Researcher: The target is Rhodanese-like domain-containing protein: MTDAVNHDAELDASGLNCPLPLLKAKMELNRLASGAVLKVIATDAGSQRDFRTFARLAGHVLLHEEADNGVYRYWLRKA

The starting nanobody, numbered sequentially, is: DVQLVESGGGLVQPGGSLRLSCAASGFTFNDYTMSWFRQAPGKEREFIGAIRAGYGITYYAVSEKGRFTISRDNSKNTLYLQMNSLRPEDTAVYYCAARDGITVIRRAEYYDYWGQGTLVTVSS

The two are predicted to dock like this:
Amino acid sequence: MTDAVNHDAELDASGLNCPLPLLKAKMELNRLASGAVLKVIATDAGSQRDFRTFARLAGHVLLHEEADNGVYRYWLRKA
Amino acid sequence: DVQLVESGGGLVQPGGSLRLSCAASGFTFNDYTMSWFRQAPGKEREFIGAIRAGYGITYYAVSEKGRFTISRDNSKNTLYLQMNSLRPEDTAVYYCAARDGITVIRRAEYYDYWGQGTLVTVSS
Repeated sequence: MTDAVNHDAELDASGLNCPLPLLKAKMELNRLASGAVLKVIATDAGSQRDFRTFARLAGHVLLHEEADNGVYRYWLRKA
Repeated sequence: DVQLVESGGGLVQPGGSLRLSCAASGFTFNDYTMSWFRQAPGKEREFIGAIRAGYGITYYAVSEKGRFTISRDNSKNTLYLQMNSLRPEDTAVYYCAARDGITVIRRAEYYDYWGQGTLVTVSS
């Protein structure tokens, strides 16, 4: 499958409820270098607000997001 | 001490198949995402695919679509790469790599542990 944005790392947080997808993504971003792109997959609709707010507050760039049949995908570039 | 040892490489004709193994020790195997990389002469290490810690969910590079299958046997602490329909451009040293957690990493520099590699040569 071709992703809309190239990424360096992929975290599949499907089946996890808020705040777990965000917490795991934050932990992973701390292990990546500045400029690296993390793709996150989640199935909790509440994750949309969480990732938008997190990117803004942490200074990361939310490059792209998708929503498809209850599956949400986020591409975050670490500041 | 963490150790990864690849095996199963060798000479194979185009169209053939090989199964590579990576024996792991020194860490809790089920807690690690395992991946295969390869390096052809004169090229950088290339991500082939990964199998996630725990559930065994697999991820593949687009270029390897449909020909390679990654699996793991947690009872034997062993990672496998089944390669089918081999072509001369698959000639490379094949490496397994390990990183704790469920994140799949496509970049070699983020993996903590590496094997020594096993050579696969595809030639008529």

Modeller: All structures and binding outcomes here are computed by a model, and none is measured.

Researcher: What does Y59→R/V104→R do to the binder?

Modeller: Predicted affinity decreases sharply. Originally, Y59 in CDR2 rests against target E10, while V104 in CDR3 forms a backbone-to-backbone hydrogen bond with that same strand residue. The variant has no reliable pose. A long, charged side chain at 104 may disturb the backbone pairing, but either mutation could be responsible.

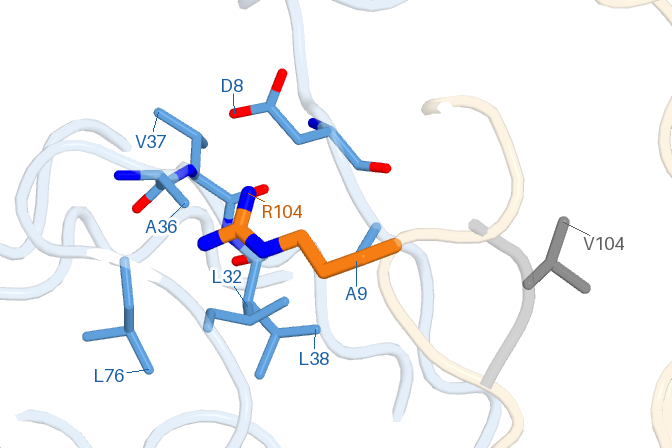
V104→R overlaid on the earlier pose near target A9, L32 and L38, with the old side chain gray, the new one orange and target residues blue. Throughout, dashed lines are the polar contacts of just the one model drawn; the discussion ignores those that don't recur across predictions.

Researcher: What about R99→Q in CDR3?

Modeller: It is a far poorer predicted binder. R99 forms a salt bridge with E28 on a target helix, despite the like charge of target R31 nearby. Neutral glutamine cannot keep that bridge, which may explain why no clear binding mode emerges.

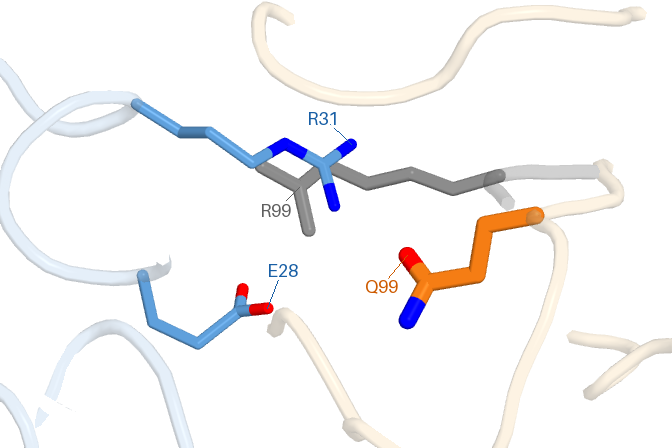
R99→Q beside target E28 and R31.

Researcher: And T33→Y/V104→D?

Modeller: A large predicted loss, with no dependable pose. Binder T33, in CDR1, has no stable contact to lose. Aspartate at 104 suits strand pairing poorly and might be repelled by target E10, though its effect cannot be separated from the tyrosine's.

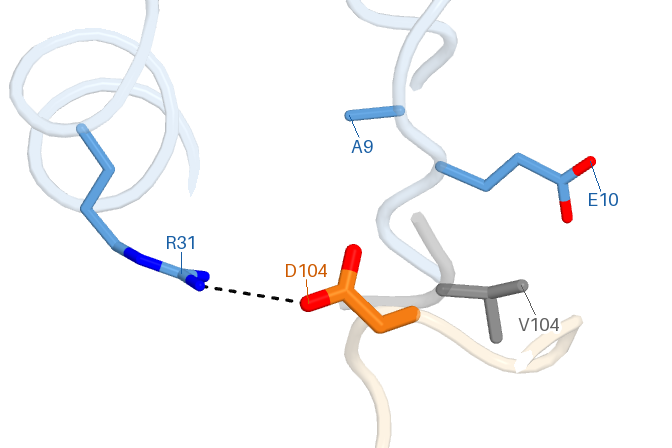
V104→D with target A9, E10 and R31.

Researcher: How does R99→Y fare?

Modeller: Predicted binding is much weaker, and the model cannot place the binder with confidence. Tyrosine offers a ring and a hydroxyl, but these apparently cannot replace the charge pairing with target E28.

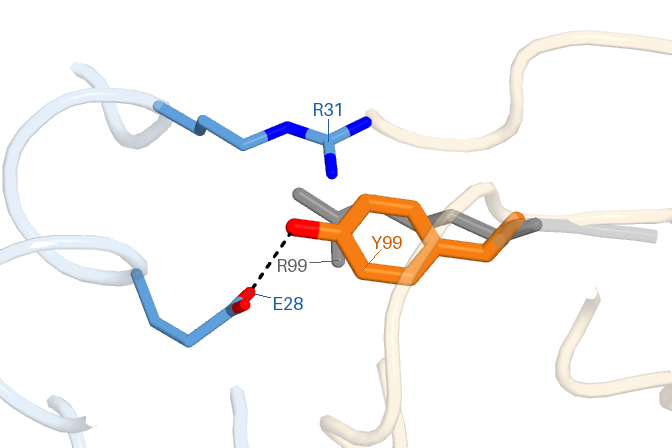
R99→Y near target E28 and R31.

Researcher: What happens with R99→H/R106→Q?

Modeller: The variant is far less likely to bind, by the model. Histidine is mostly neutral, so probably loses the bridge to target E28. R106, in CDR3, lies against and hydrogen bonds to target H7, and pairs its backbone with target D8. With the new pose uncertain, glutamine's share is unknown.

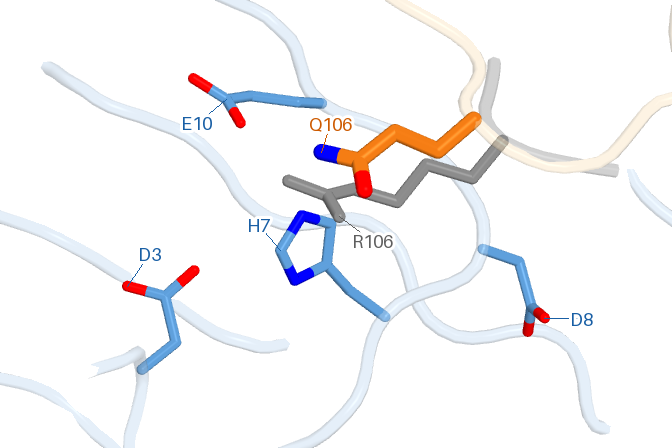
R106→Q with target H7, D8 and E10.

Researcher: And Y55→K/R106→K?

Modeller: Predicted affinity increases, making this the best design so far. K106 keeps arginine's contacts with target H7 and D8, and neither residue at 55, in CDR2, touches the target consistently. The contacts therefore don't explain the gain, although extra positive charge may suit this acidic patch.

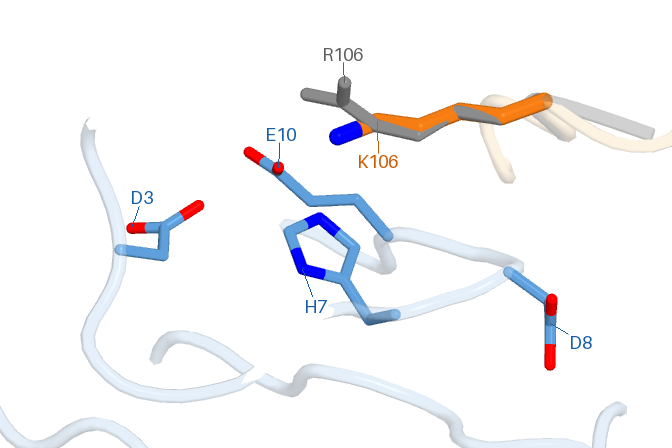
R106→K with target H7, D8 and E10.

Researcher: With both lysines carried forward, what does R99→D do?

Modeller: It brings a large predicted loss and leaves no trustworthy pose. Aspartate could in principle attract target R31, but it replaces the salt bridge to target E28 with a likely repulsion.

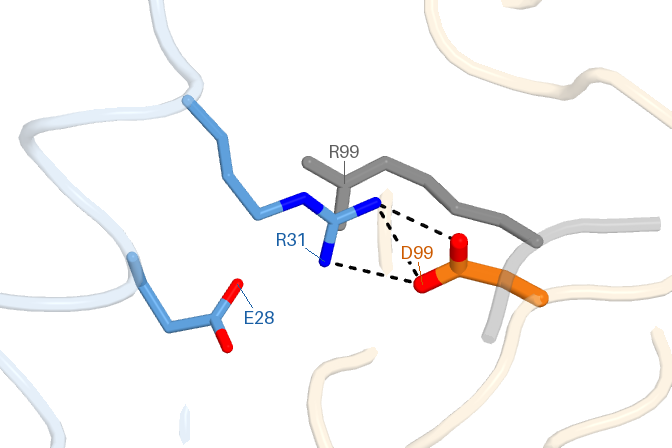
R99→D beside target E28 and R31.

Researcher: How about I102→Y/I105→M, both in CDR3?

Modeller: Predicted affinity decreases greatly. These isoleucines nestle against the target strand, I102 on L11 and I105 on A9. A broader ring or a longer, flexible chain may fit poorly there, but the variant has no settled pose, and neither mutation is isolated.

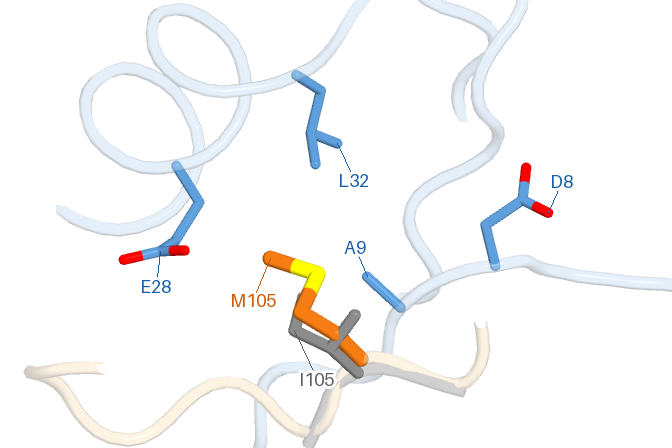
I105→M among target D8, A9, E28 and L32.

Researcher: What comes of Y59→R/V104→I?

Modeller: Predicted binding is much stronger, and this becomes the best design so far. R59 still lies against target E10 and adds a salt bridge to it, while I104 keeps the backbone bond. The gain comes despite binder R52 losing its bridge to target D12 and binder T103 its packing against target L11. R59 also appears in the first trial, so that loss now points toward R104, although the backgrounds differ.

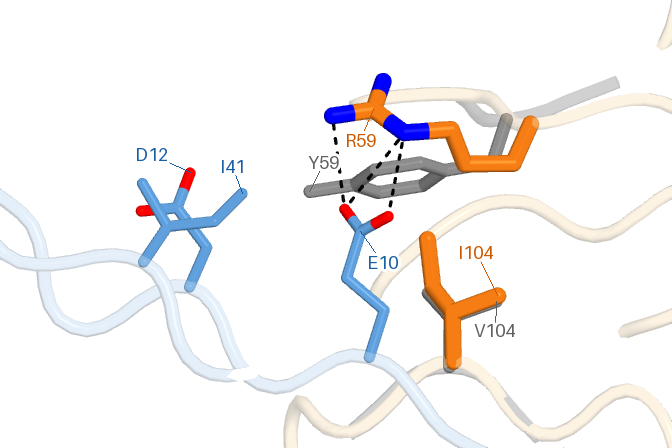
Y59→R/V104→I with target E10, D12 and I41.

Researcher: From there, what does I104→H/Y110→N give?

Modeller: A much poorer predicted binder, with no convincing placement. Y110, in CDR3, leans on target L32 and hydrogen bonds to the backbone of target A33, and asparagine is probably too short to do both. Histidine also removes the branched, strand-favoring side chain at 104. Either could matter.

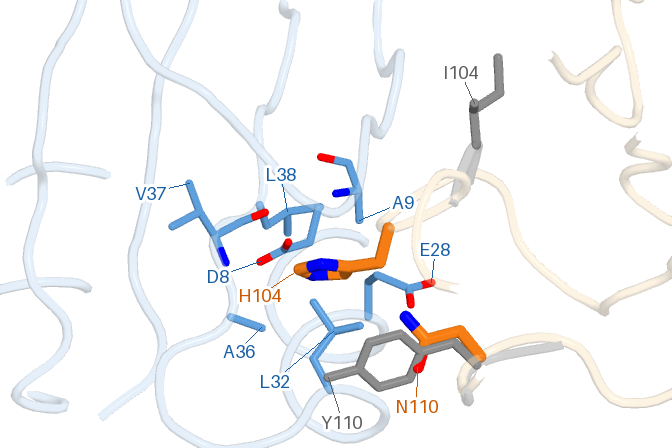
I104→H/Y110→N overlaid on the earlier pose near target A9, L32 and L38.

Researcher: And E109→R in CDR3?

Modeller: A predicted gain, so it joins the best design so far. E109 makes no lasting contact, and R109 only grazes target A33. That hardly explains the result, but swapping a negative charge for a positive one plausibly complements the site's acidic residues.

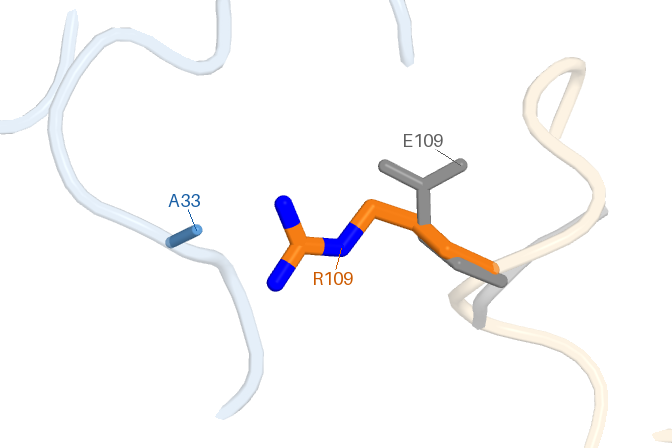
E109→R beside target A33.

Researcher: What about R99→N/I105→V?

Modeller: By the model, binding is much less likely, and the pose is unresolved. Asparagine gives up the salt bridge to target E28, and valine shortens the side chain resting on target A9. The single mutations at 99 suggest that losing arginine would suffice, so valine's effect stays unknown.

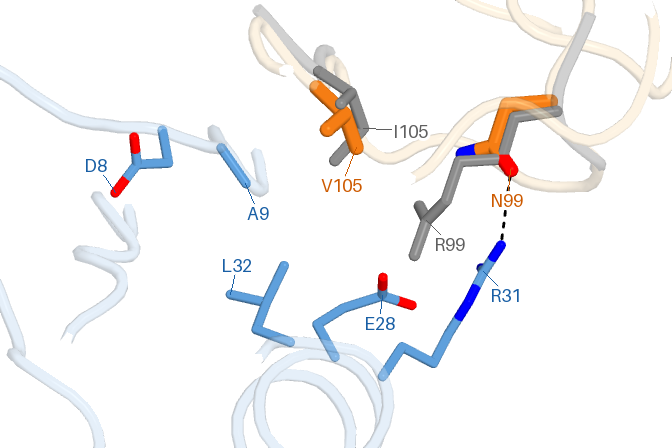
R99→N/I105→V with target A9, E28, R31 and L32.

Researcher: What if both 59 and 104 revert, with R59→Y/I104→V?

Modeller: Predicted affinity decreases. Y59 still touches target E10 but cannot form the salt bridge, while V104 retains the backbone bond. The missing bridge is a plausible cause, though this pair doesn't isolate it.

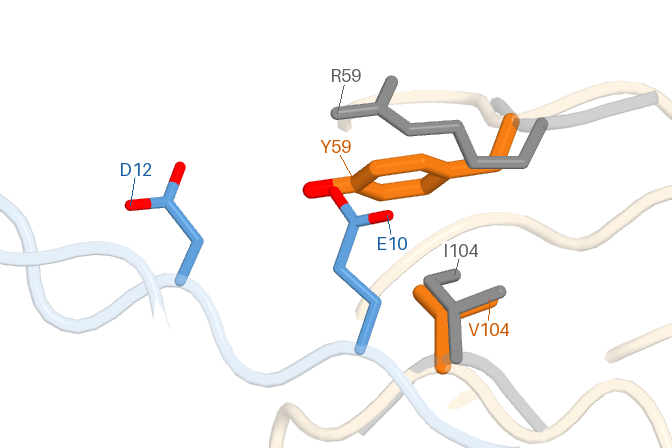
R59→Y/I104→V near target E10 and D12.

Researcher: How does R99→T/D112→G do?

Modeller: Predicted binding is far weaker. T99 hydrogen bonds to target R31, but the bridge to target E28 is gone. Binder D112, in CDR3, bridges to R31 in the starting design but only brushes it by now, and glycine makes no persistent contact. That suggests position 99 matters more, though glycine could also loosen the loop.

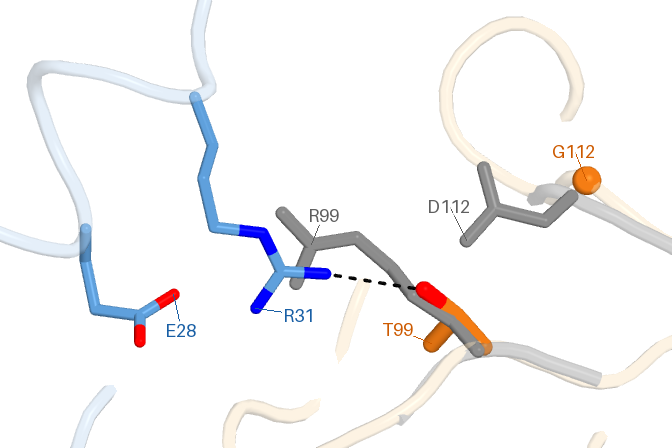
R99→T/D112→G beside target E28 and R31.

Researcher: And I104→V alone?

Modeller: Predicted affinity is essentially unchanged, so I104 stays. Valine keeps the backbone bond with target E10, and binder R59 gains a salt bridge to target D12. Either branched, nonpolar residue seems to serve.

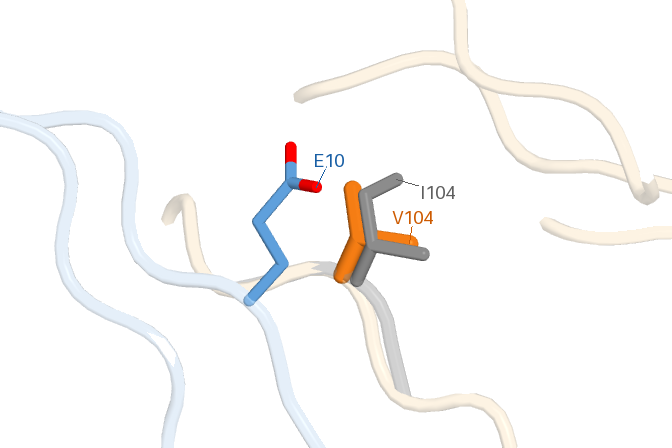
I104→V beside target E10.

Researcher: What does I57→T/R59→Y do in CDR2?

Modeller: Predicted binding stays about level, and neither mutation is kept. Position 57 has no regular contact either way. Y59 keeps the packing against target E10 but loses the salt bridge, and binder R52 now forms one with E10, which may compensate. Binder K106 also shifts its hydrogen bond with target H7 to that residue's backbone.

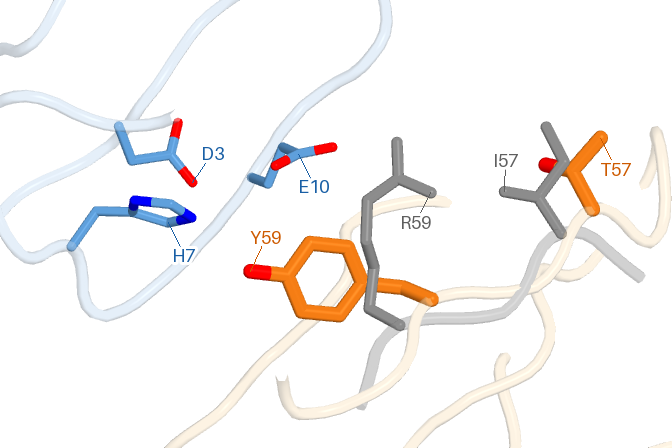
I57→T/R59→Y with target D3, H7 and E10.

Researcher: And I102→V/Y110→P?

Modeller: A large predicted loss, without a credible pose. Valine offers target L11 less surface. Proline lacks the aromatic ring and hydroxyl of the tyrosine that meets target L32 and A33, and it may distort CDR3. Their contributions cannot be separated.

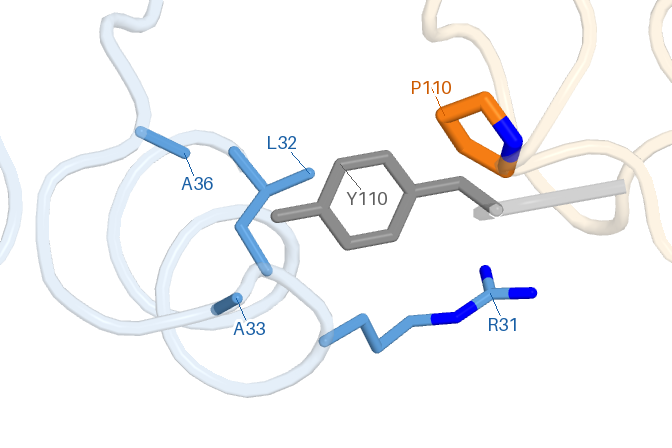
Y110→P near target R31, L32, A33 and A36.

Researcher: Which design is best overall?

Modeller: The one carrying Y55→K/Y59→R/V104→I/R106→K/E109→R, a far better predicted binder than the start, with a confidently modelled interface: DVQLVESGGGLVQPGGSLRLSCAASGFTFNDYTMSWFRQAPGKEREFIGAIRAGKGITRYAVSEKGRFTISRDNSKNTLYLQMNSLRPEDTAVYYCAARDGITIIKRARYYDYWGQGTLVTVSS

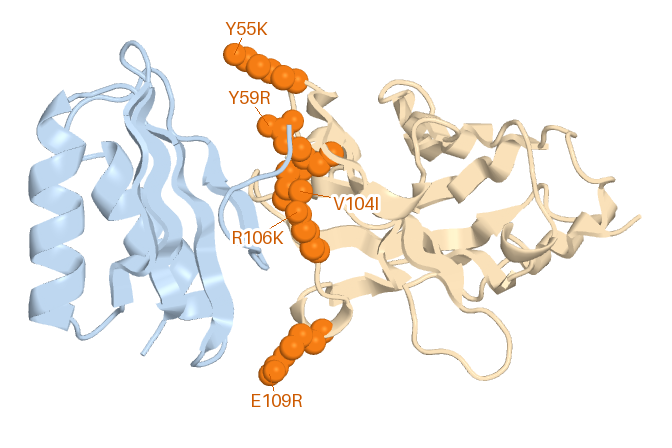
The whole final complex, with the target pale blue, the binder pale orange and side chains that differ from the start as orange spheres.

Researcher: What does this target want from a binder?

Modeller: The predictions favor a CDR3 that pairs its backbone with target E10 and D8 through positions 104 and 106, with isoleucine or valine at 104. They favor keeping the nonpolar contacts around it: I102 on target L11, I105 on target A9 and Y110 on target L32.

They also favor matched charges, most clearly R99 opposite target E28, since every variant replacing it shows a large predicted loss. Target E10 is well served by R59, though binder R52 may stand in. Binder R107, D100 and T103 meet target D8, R31 and E28 respectively, but are never varied. R109 and the K55/K106 pair bring predicted gains without substantial new contacts.

The predictions argue against removing the positive charge at 99. Less certainly, because those mutations come in pairs, they also disfavor charged or polar residues at 104 and reshaping the side chains at 102, 105 and 110.